# Binder mutations against the Sm domain-containing protein from Thermoproteota

The target is the Sm domain-containing protein from Thermoproteota, and the binder is a small designed protein.

Target sequence: MASIMSPTPTRRFLAELQNLVGKRVEVVLVNGQRYRGTLLGFDHPELNLVLGDVEAEREKVPRLFLMGRVIAEIRAYELMLFDAREFADYIVRKLGLRPDAVRVYEDAGVVVVYNSIRVTANGVEGAGTLAAKISYLLKEYLEAKRRGEKPA

Starting binder sequence: DIKKEIKKFLKENGLDYLYEKYKDDIEDFLDNFYVIENENGEIRYKTKDGEIEVDDEFAIDYFGVDPKDEKEQEIAILLMKKMVEFKEKYLLNN

Structure prediction before any mutation:
């Protein structure tokens, strides 16, 4: 009998977790302990994590391996840096695009340029020169946001 | 196929460097932009995200040409027109 389990929910969970690799997270354990570190990786299906440059209350830990069964929450704050409307205004200004070239889907956190290039907090979907320019601007935008600056 | 015909056209006109310079742009347009006919019989272009107007301003932006480089703008416009010609030719002949 073929497995009818929906791969979308499981694949979406793993895809979202994979998108956190390289980003700062806070991991809350079932006992209430909290660790902040860079998510370096995870396994499947146990979801054990490895964090880098971890700050705990009284110590710094270069590498911390957390067993998945003791994890309650993984909190990701860097995903809130990207504001789709703000980024759309930024690229319109930087590239001199006409008003109807850019669409914003605020609820989805997506910017679409010329109905051919998709931008999210995670990157740019599209090929070619315009997509490369937008990818560079996304990098600059996010770096400015991490510094608490208004993107120029 | 359309990619082969465009390469041939450019080579015959001494412009094969444009295919190398804009390879990703050309192939993205050919692969991901679809010709449709609207209810008025007008030819339109569509991507997975919606309809797109393929005009001179689009061509300049799409190829990422410096807005102050008038010569490269003319090249981008010409290149886009040729890609459109070949895509429409394949629609009519298929």
């Amino acid at each position: 009998m073929a497995s009818i389990m929906s791969p979308t929910p499981t694949r979406r969970f793993l895809a979202e977790l994979q998108n956190l690799v390289g980003k700062r997270v806070e991991v809350v354990l079932v006992n209430g302990q909290r660790y902040r570190g860079t998510l370096l990786g995870f396994d499947h299906p146990e979801l054990n994590l490895v964090l880098g440059d971890v700050e705990a209350e009284r110590e710094k830990v270069p590498r911390l391996f957390l067993m998945g069964r003791v994890i309650a929450e993984i909190r990701a704050y860097e995903l809130m840096l990207f504001d789709a409307r703000e980024f759309a205004d930024y690229i319109v200004r930087k590239l001199g695009l006409r008003p109807d070239a850019v669409r914003v889907y605020e609820d989805a956190g997506v910017v679409v340029v010329y109905n051919s290039i998709r931008v999210t907090a995670n990157g740019v979907e599209g090929a070619g020169t315009l997509a490369a320019k937008i990818s560079y601007l996304l990098k600059e935008y996010l770096e400015a946001k991490r510094r608490g600056e208004k993107p120029a | 196929d359309i990619k082969k015909e465009i390469k041939k056209f450019l080579k015959e006109n001494g412009l094969d460097y444009l295919y190398e310079k804009y390879k990703d742009d050309i192939e993205d347009f050919l692969d991901n932009f679809y010709v449709i006919e609207n209810e008025n019989g007008e030819i339109r272009y569509k991507t997975k995200d919606g309809e797109i107007e393929v005009d001179d301003e689009f061509a300049i932006d799409y190829f990422g040409v410096d807005p102050k480089d008038e010569k490269e703008q003319e090249i981008a416009i010409l290149l886009m027109k040729k890609m459109v010609e070949f895509k429409e030719k394949y629609l009519l002949n298929n």

All structures here are computer models, and every binding effect was predicted from those modelled interfaces, not measured.

## 1. Candidate F58->Y

Binder residue F58, on the third helix, packed against the target's loop residue Y114. The mutation kept the aromatic ring and added a hydroxyl group.

With F58->Y, the affinity of the binder for the target was predicted to fall sharply. The parent sequence stayed as it was. The model gave no trustworthy placement for the variant, so its new contacts can't be read. The old contact doesn't explain so large a loss from so small a change.

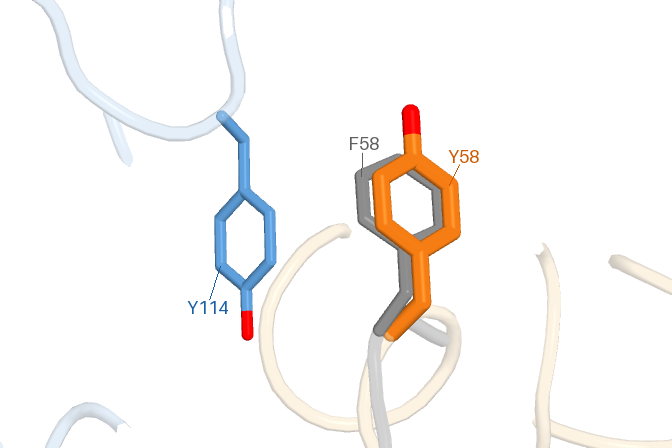
Close-up of F58->Y laid onto the parent pose, with the old side chain in gray, the new one in orange and the target's Y114 in blue. These views use one predicted model apiece and draw its polar contacts as dashes; a bond that most other predictions lack is treated as absent in the text.

## 2. Candidate D24->E/Y62->I

D24, on the binder's second helix, came only marginally near the target's G128. Y62, on the third helix, grazed T129 and L130 on a target helix. The first mutation lengthened an acidic side chain; the second replaced an aromatic one with a branched aliphatic one.

The sequence containing D24->E/Y62->I was predicted to bind the target more tightly, and it became the parent sequence. E24 still made only slight contact with G128, while I62 now packed against L130. Nearby, the binder's I52 shifted from Y114 to N115. Two nonpolar side chains meeting at I62 and L130 may have helped, but the mutations were made together and their effects can't be separated.

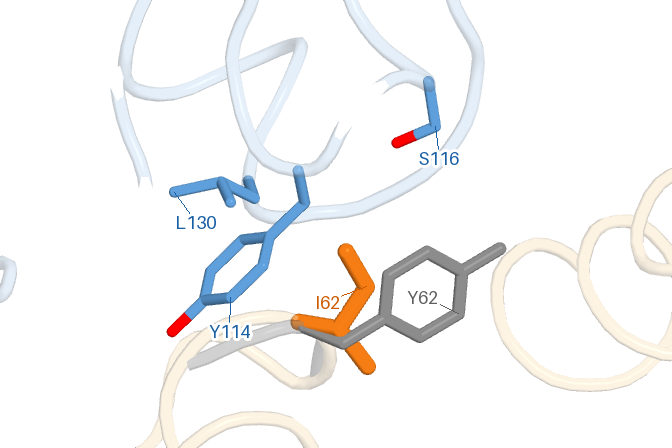
Close-up of Y62->I, with the target's Y114, S116 and L130 drawn.

## 3. Candidate E57->Y

E57, on the binder's third helix, packed on the target's loop residue R98 and formed a salt bridge with it. Tyrosine is larger, aromatic and uncharged.

Taken alone, the E57->Y variant may well bind the target far less tightly than the running best, according to the prediction. The parent sequence was kept. No dependable pose came out of the model, so any contacts of Y57 are unknown. The likely reason is the loss of a negative charge opposite the positive R98.

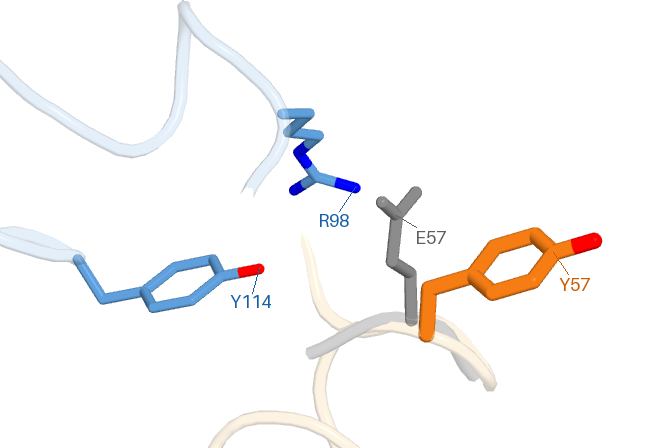
Close-up of E57->Y laid onto the parent pose, with the target's R98 and Y114 drawn.

## 4. Candidate E51->R

E51 sits in a binder loop, where its backbone hydrogen-bonded to the target's N115. The mutation exchanged an acidic side chain for a basic one.

With E51->R, the affinity of the binder for the target was predicted to drop by a wide margin, and the parent sequence did not change. The variant's position on the target could not be modelled reliably. The listed contact ran through the backbone, so it doesn't directly explain the loss. One possibility is repulsion, since the new positive charge lay on a loop facing target arginines.

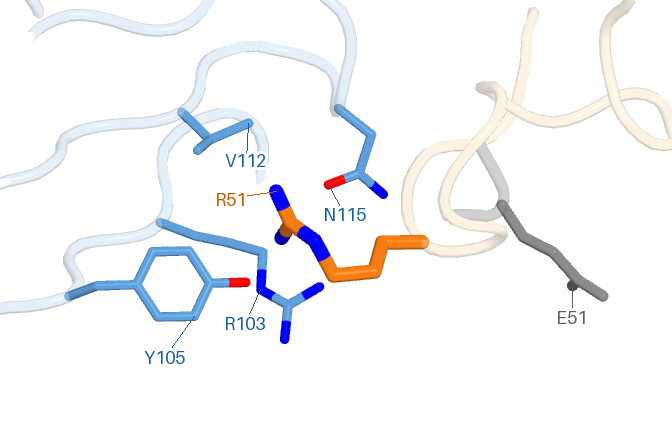
Close-up of E51->R laid onto the parent pose, with the target's R103, Y105, V112 and N115 drawn.

## 5. Candidate D49->Y

D49, in the same binder loop, packed on the target's N115 and formed a salt bridge with R118, on a target strand. Tyrosine gave up the charge and brought a large aromatic ring.

The sequence containing D49->Y was predicted to bind the target more tightly, and it became the parent sequence. Y49 packed on V112, N115, S116 and R118 and hydrogen-bonded to E125. The binder's I52 moved back from N115 to Y114. The broader surface covered by the tyrosine probably outweighed the lost salt bridge.

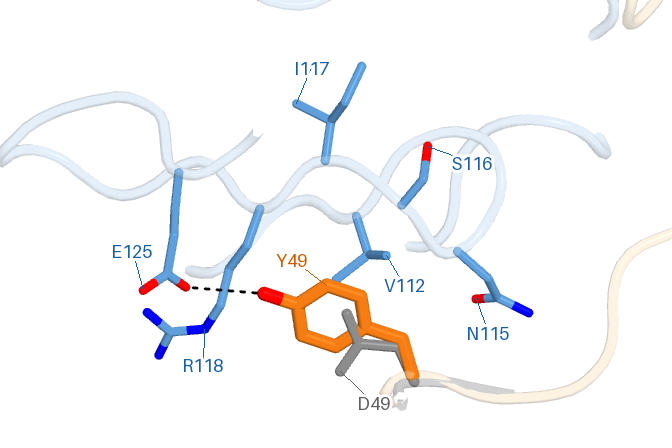
Close-up of D49->Y, with the target's V112, N115, S116, I117, R118 and E125 drawn.

## 6. Candidate F58->Y

This mutation had been modelled before, but the parent sequence now also carried E24, I62 and Y49. F58 still packed on the target's Y114.

Taken alone, the F58->Y variant may well bind the target more tightly than the running best, by the model's estimate. It became the parent sequence. Y58 kept the packing on Y114, with no new contact of its own. Around it, the binder's T47 gained a hydrogen bond to S116 but lost its packing on N115, and the backbones of Y49 and N115 became hydrogen-bonded. I62 moved from L130 to Y114, and F33 lost its contact with S116. The opposite result in the earlier sequence suggests that this position depends on its surroundings, though the contacts don't show which change mattered.

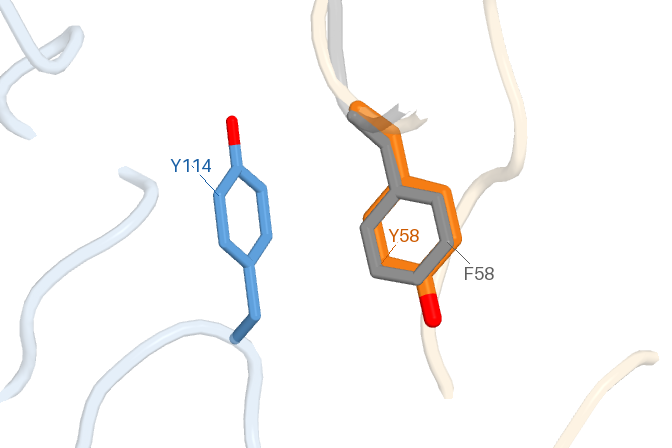
Close-up of F58->Y in the later parent sequence, with the target's Y114 drawn.

## 7. Candidate E53->N

E53, in a binder loop, made only faint contact with the target's R98. Asparagine is similar in size and polar, but carries no charge.

With E53->N, the affinity of the binder for the target was predicted to fall steeply, so the parent sequence was retained. The model did not settle on a convincing pose. Losing a negative charge in the neighborhood of R98 may have contributed, but so slight a contact doesn't account for a loss of this size.

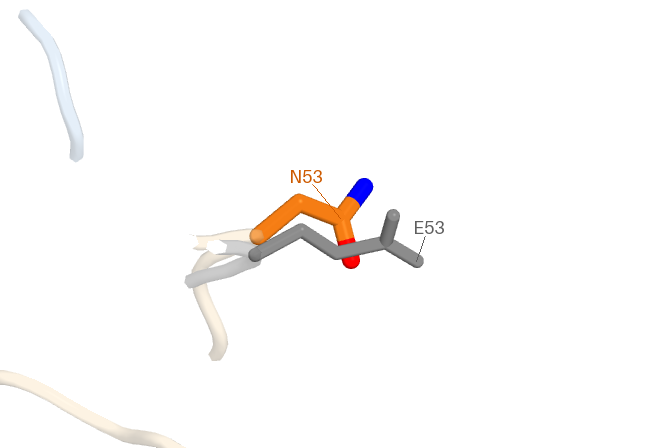
Close-up of E53->N, with no target residue close enough to be drawn.

## 8. Candidate G64->W

G64 sits in a binder loop after the third helix. Its backbone hydrogen-bonded to K133, on a target helix. The mutation put the bulkiest natural side chain where there had been none.

The sequence containing G64->W was predicted to bind the target much more loosely, and the parent sequence carried on unchanged. How the variant would sit on the target remained unclear. Tryptophan probably needed more room than this close contact allowed.

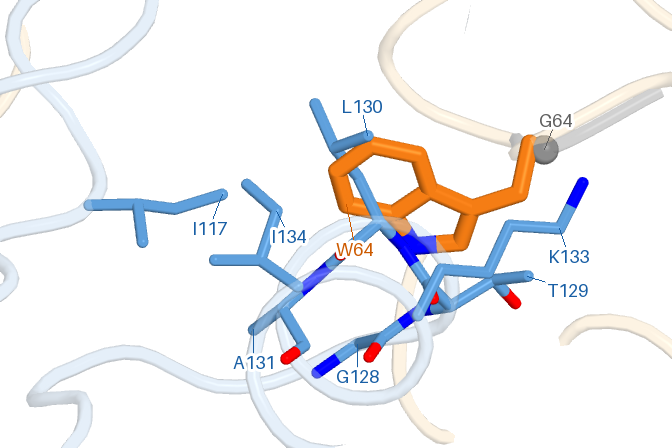
Close-up of G64->W laid onto the parent pose, with the target's I117, G128, T129, L130, A131, K133 and I134 drawn.

## 9. Candidate D55->Y

D55, in a binder loop just before the third helix, formed a salt bridge with the target's R98, the same arginine that E57 engaged. The mutation replaced a small acidic side chain with a large aromatic one.

Taken alone, the D55->Y variant may well bind the target far less tightly than the running best, as modelled. The parent sequence was not replaced. The computed pose was too uncertain to show what Y55 would touch. The loss of charge pairing with R98 is the likeliest reason.

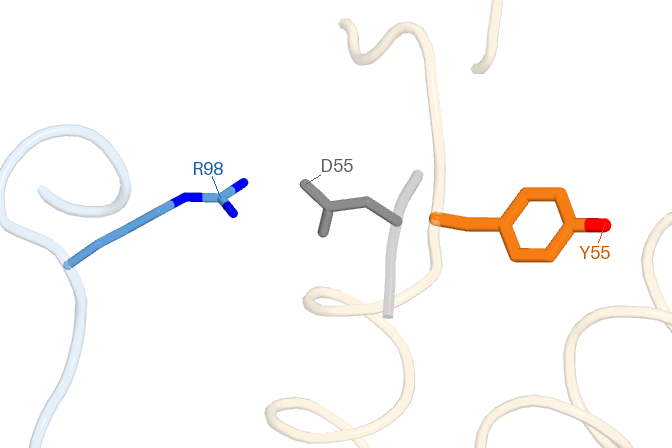
Close-up of D55->Y laid onto the parent pose, with the target's R98 drawn.

## 10. Candidate E24->N

E24, on the binder's second helix, lay at the margin of the interface, near the target's G128. Asparagine is shorter and uncharged.

With E24->N, the affinity of the binder for the target was predicted to fall, and the parent sequence was kept. N24 made the same marginal contact with G128. Elsewhere, the binder's T47 lost its hydrogen bond to S116. That loss may be part of the reason, but the contacts don't show how a change at position 24 would cause it.

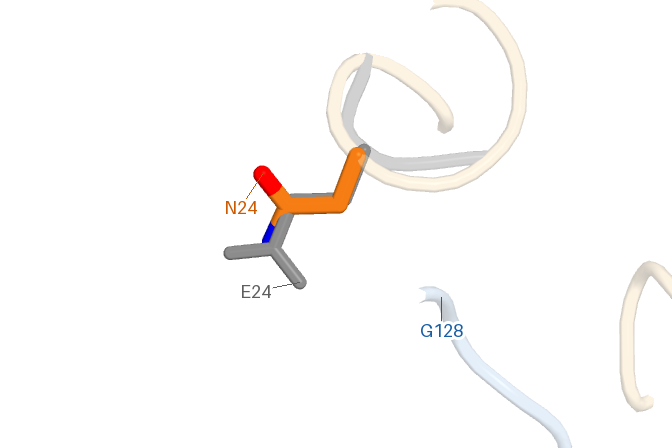
Close-up of E24->N, with the target's G128 drawn.

## 11. Candidate G50->W/Y58->I

G50, in a binder loop, made minimal contact with the target's N115. Y58, on the third helix, packed on Y114. One mutation added a very large side chain to the loop, and the other removed an aromatic ring from the helix.

The sequence containing G50->W/Y58->I was predicted to bind the target far more loosely, leaving the parent sequence in place. The model offered no pose firm enough to interpret. Crowding by the tryptophan is a plausible reason, but the loss of the ring facing Y114 could equally be involved, and this pair can't tell them apart.

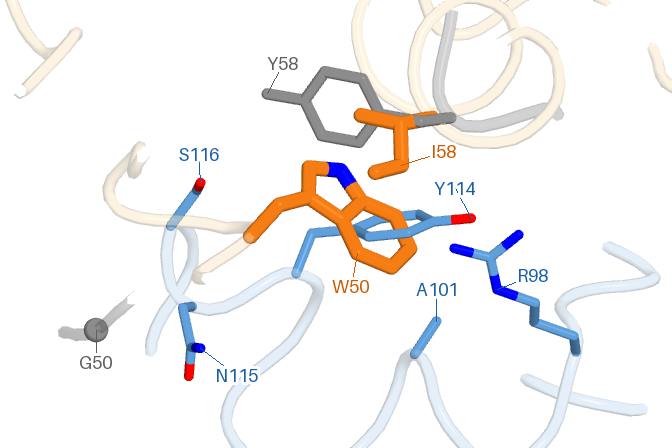
Close-up of G50->W/Y58->I laid onto the parent pose, with the target's R98, A101, Y114, N115 and S116 drawn.

## 12. Candidate D25->E

D25, on the binder's second helix, packed on the target's G128 and T129. Its side chain also hydrogen-bonded to both the backbone and the side chain of T129. Glutamate keeps the negative charge but is slightly longer.

Taken alone, the D25->E variant may well bind the target far less tightly than the running best, the prediction suggested. The parent sequence stayed the same. E25 kept both hydrogen bonds to T129 and the packing on G128, but no longer packed on T129. The binder's E24 gained a hydrogen bond to the backbone of G128, while T47 lost its bond to S116. The extra length may fit poorly here, although these modest shifts don't explain the size of the drop.

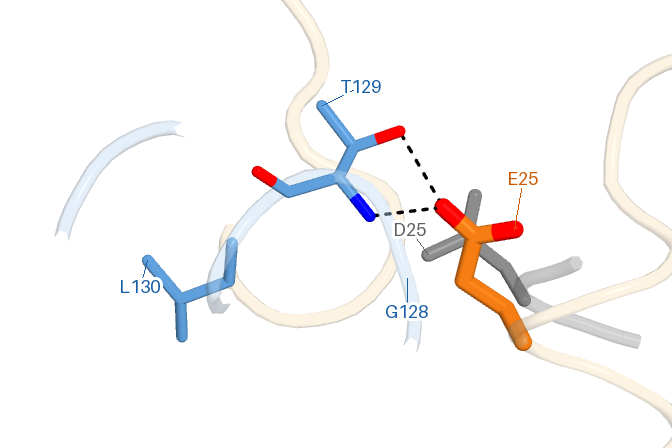
Close-up of D25->E, with the target's G128, T129 and L130 drawn.

## 13. Candidate T47->V

T47, in a binder loop, hydrogen-bonded through its side chain to the backbones of the target's Y114 and N115, and also to S116. Valine is close to threonine in size but has no hydroxyl group.

With T47->V, the affinity of the binder for the target was predicted to rise, and the variant became the parent sequence. V47 packed on N115 and made none of the earlier hydrogen bonds. A nonpolar side chain may suit this spot because it has no polar group to strip of water, but the contacts alone don't explain the gain.

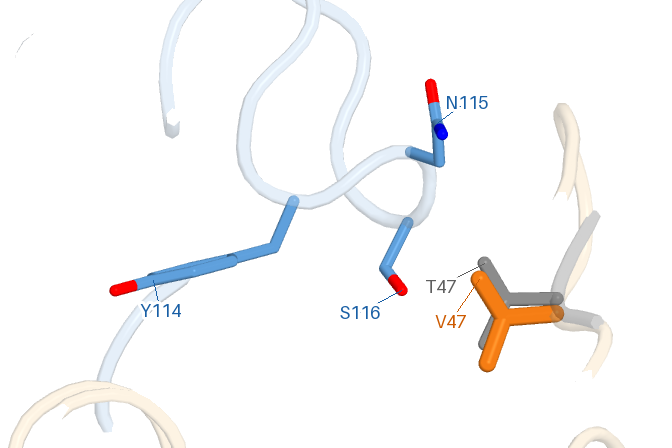
Close-up of T47->V, with the target's Y114, N115 and S116 drawn.

## 14. Candidate Y49->D/E51->N

In the binder's loop, Y49 packed on the target's S3, V112, N115, S116 and R118, and its backbone hydrogen-bonded to that of N115. The backbone of E51 also hydrogen-bonded to N115. The mutations returned position 49 to its starting aspartate and removed the charge at 51.

The sequence containing Y49->D/E51->N was predicted to bind the target much more loosely, and the parent sequence was held. No credible pose was available for either new residue. Losing the broad tyrosine contact is a likely reason, though the share due to E51->N is unknown.

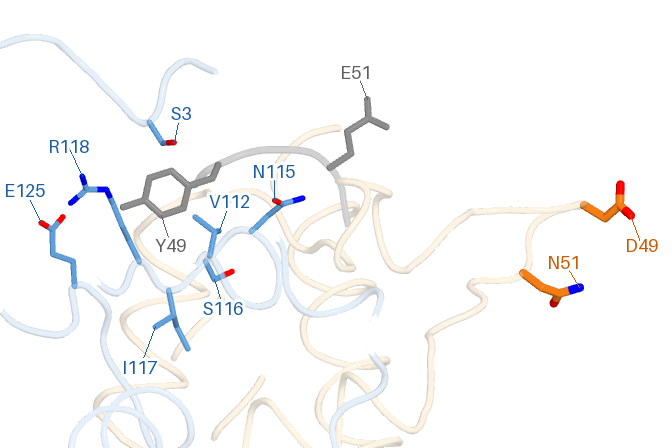
Close-up of Y49->D/E51->N laid onto the parent pose, with the target's S3, V112, N115, S116, I117, R118 and E125 drawn.

## 15. Candidate D25->K

D25 still packed on the target's G128 and T129, with its side chain hydrogen-bonded to T129. Lysine is longer and carries the opposite charge.

Taken alone, the D25->K variant may well bind the target far less tightly than the running best, on the computed evidence. The parent sequence did not change. The model could not place K25 with confidence. Since D25->E had also done badly while keeping the charge, the longer side chain is a reason that would fit both results.

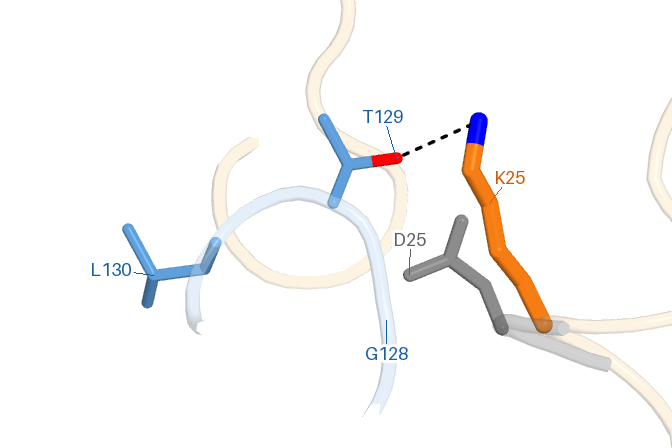
Close-up of D25->K, with the target's G128, T129 and L130 drawn.

## 16. Candidate E57->P

E57 still packed on the target's R98 and formed a salt bridge with it. Proline is rigid and uncharged.

With E57->P, the affinity of the binder for the target was predicted to fall heavily, and the parent sequence remained in place. The modelled pose was too doubtful to read. Both replacements at position 57 removed the negative charge facing R98, which is the simplest reason they share.

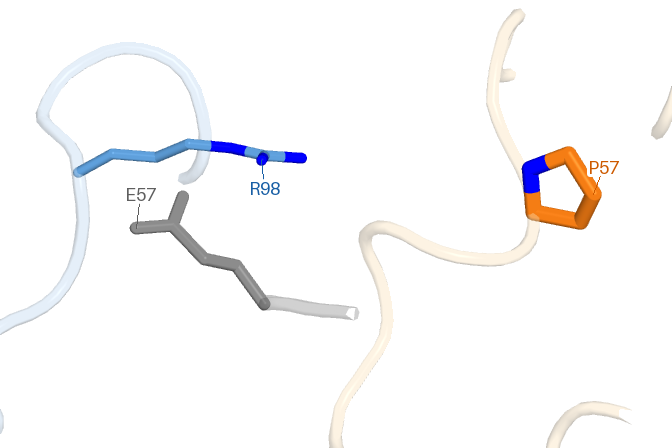
Close-up of E57->P laid onto the parent pose, with the target's R98 drawn.

## Final sequence

The best candidate was T47->V, which also carried D24->E, Y62->I, D49->Y and F58->Y. It was predicted to bind far more tightly than the starting sequence.

Final binder sequence: DIKKEIKKFLKENGLDYLYEKYKEDIEDFLDNFYVIENENGEIRYKVKYGEIEVDDEYAIDIFGVDPKDEKEQEIAILLMKKMVEFKEKYLLNN

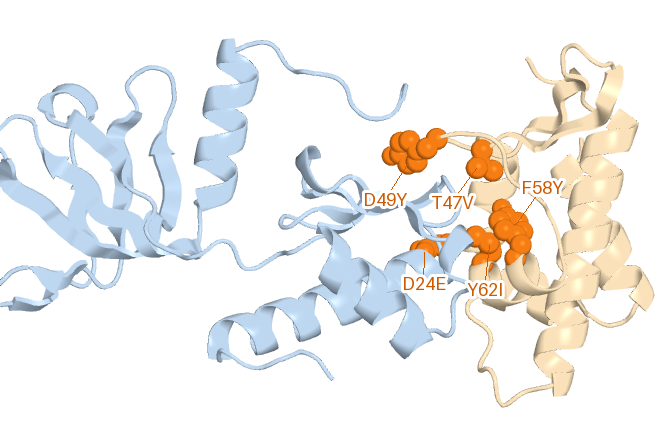
The whole final complex, with the target in pale blue, the binder in pale orange and the side chains that differ from the start shown as orange spheres.

## What this target wants from a binder

The predictions favor negative charge around the target's R98. D55 and E57 both form salt bridges with it, and every replacement tried at those positions was uncharged and did far worse. E53 is also best left acidic, though its faint contact doesn't explain why.

Beside the target's N115 and R118, the predictions favor a broad aromatic side chain: tyrosine at 49 beat aspartate, despite losing a salt bridge. At 47, small, nonpolar valine beat threonine. Against Y114, an aromatic residue at 58 looks suitable, but the choice between phenylalanine and tyrosine depended on the rest of the sequence. Isoleucine at 62 is promising, though it was tested only alongside D24->E.

Near T129, aspartate at 25 is favored over both glutamate and lysine, so charge alone is not enough. Glutamate at 24 is preferred to asparagine. Glycine at 64 should stay, since tryptophan there was predicted to be very costly. Tryptophan at 50 and asparagine at 51 are doubtful, as each was tested only in a pair, but arginine at 51 is best avoided.

D28, I52 and D61 also touch the target in the final model, but they were never varied, so their preferences remain open.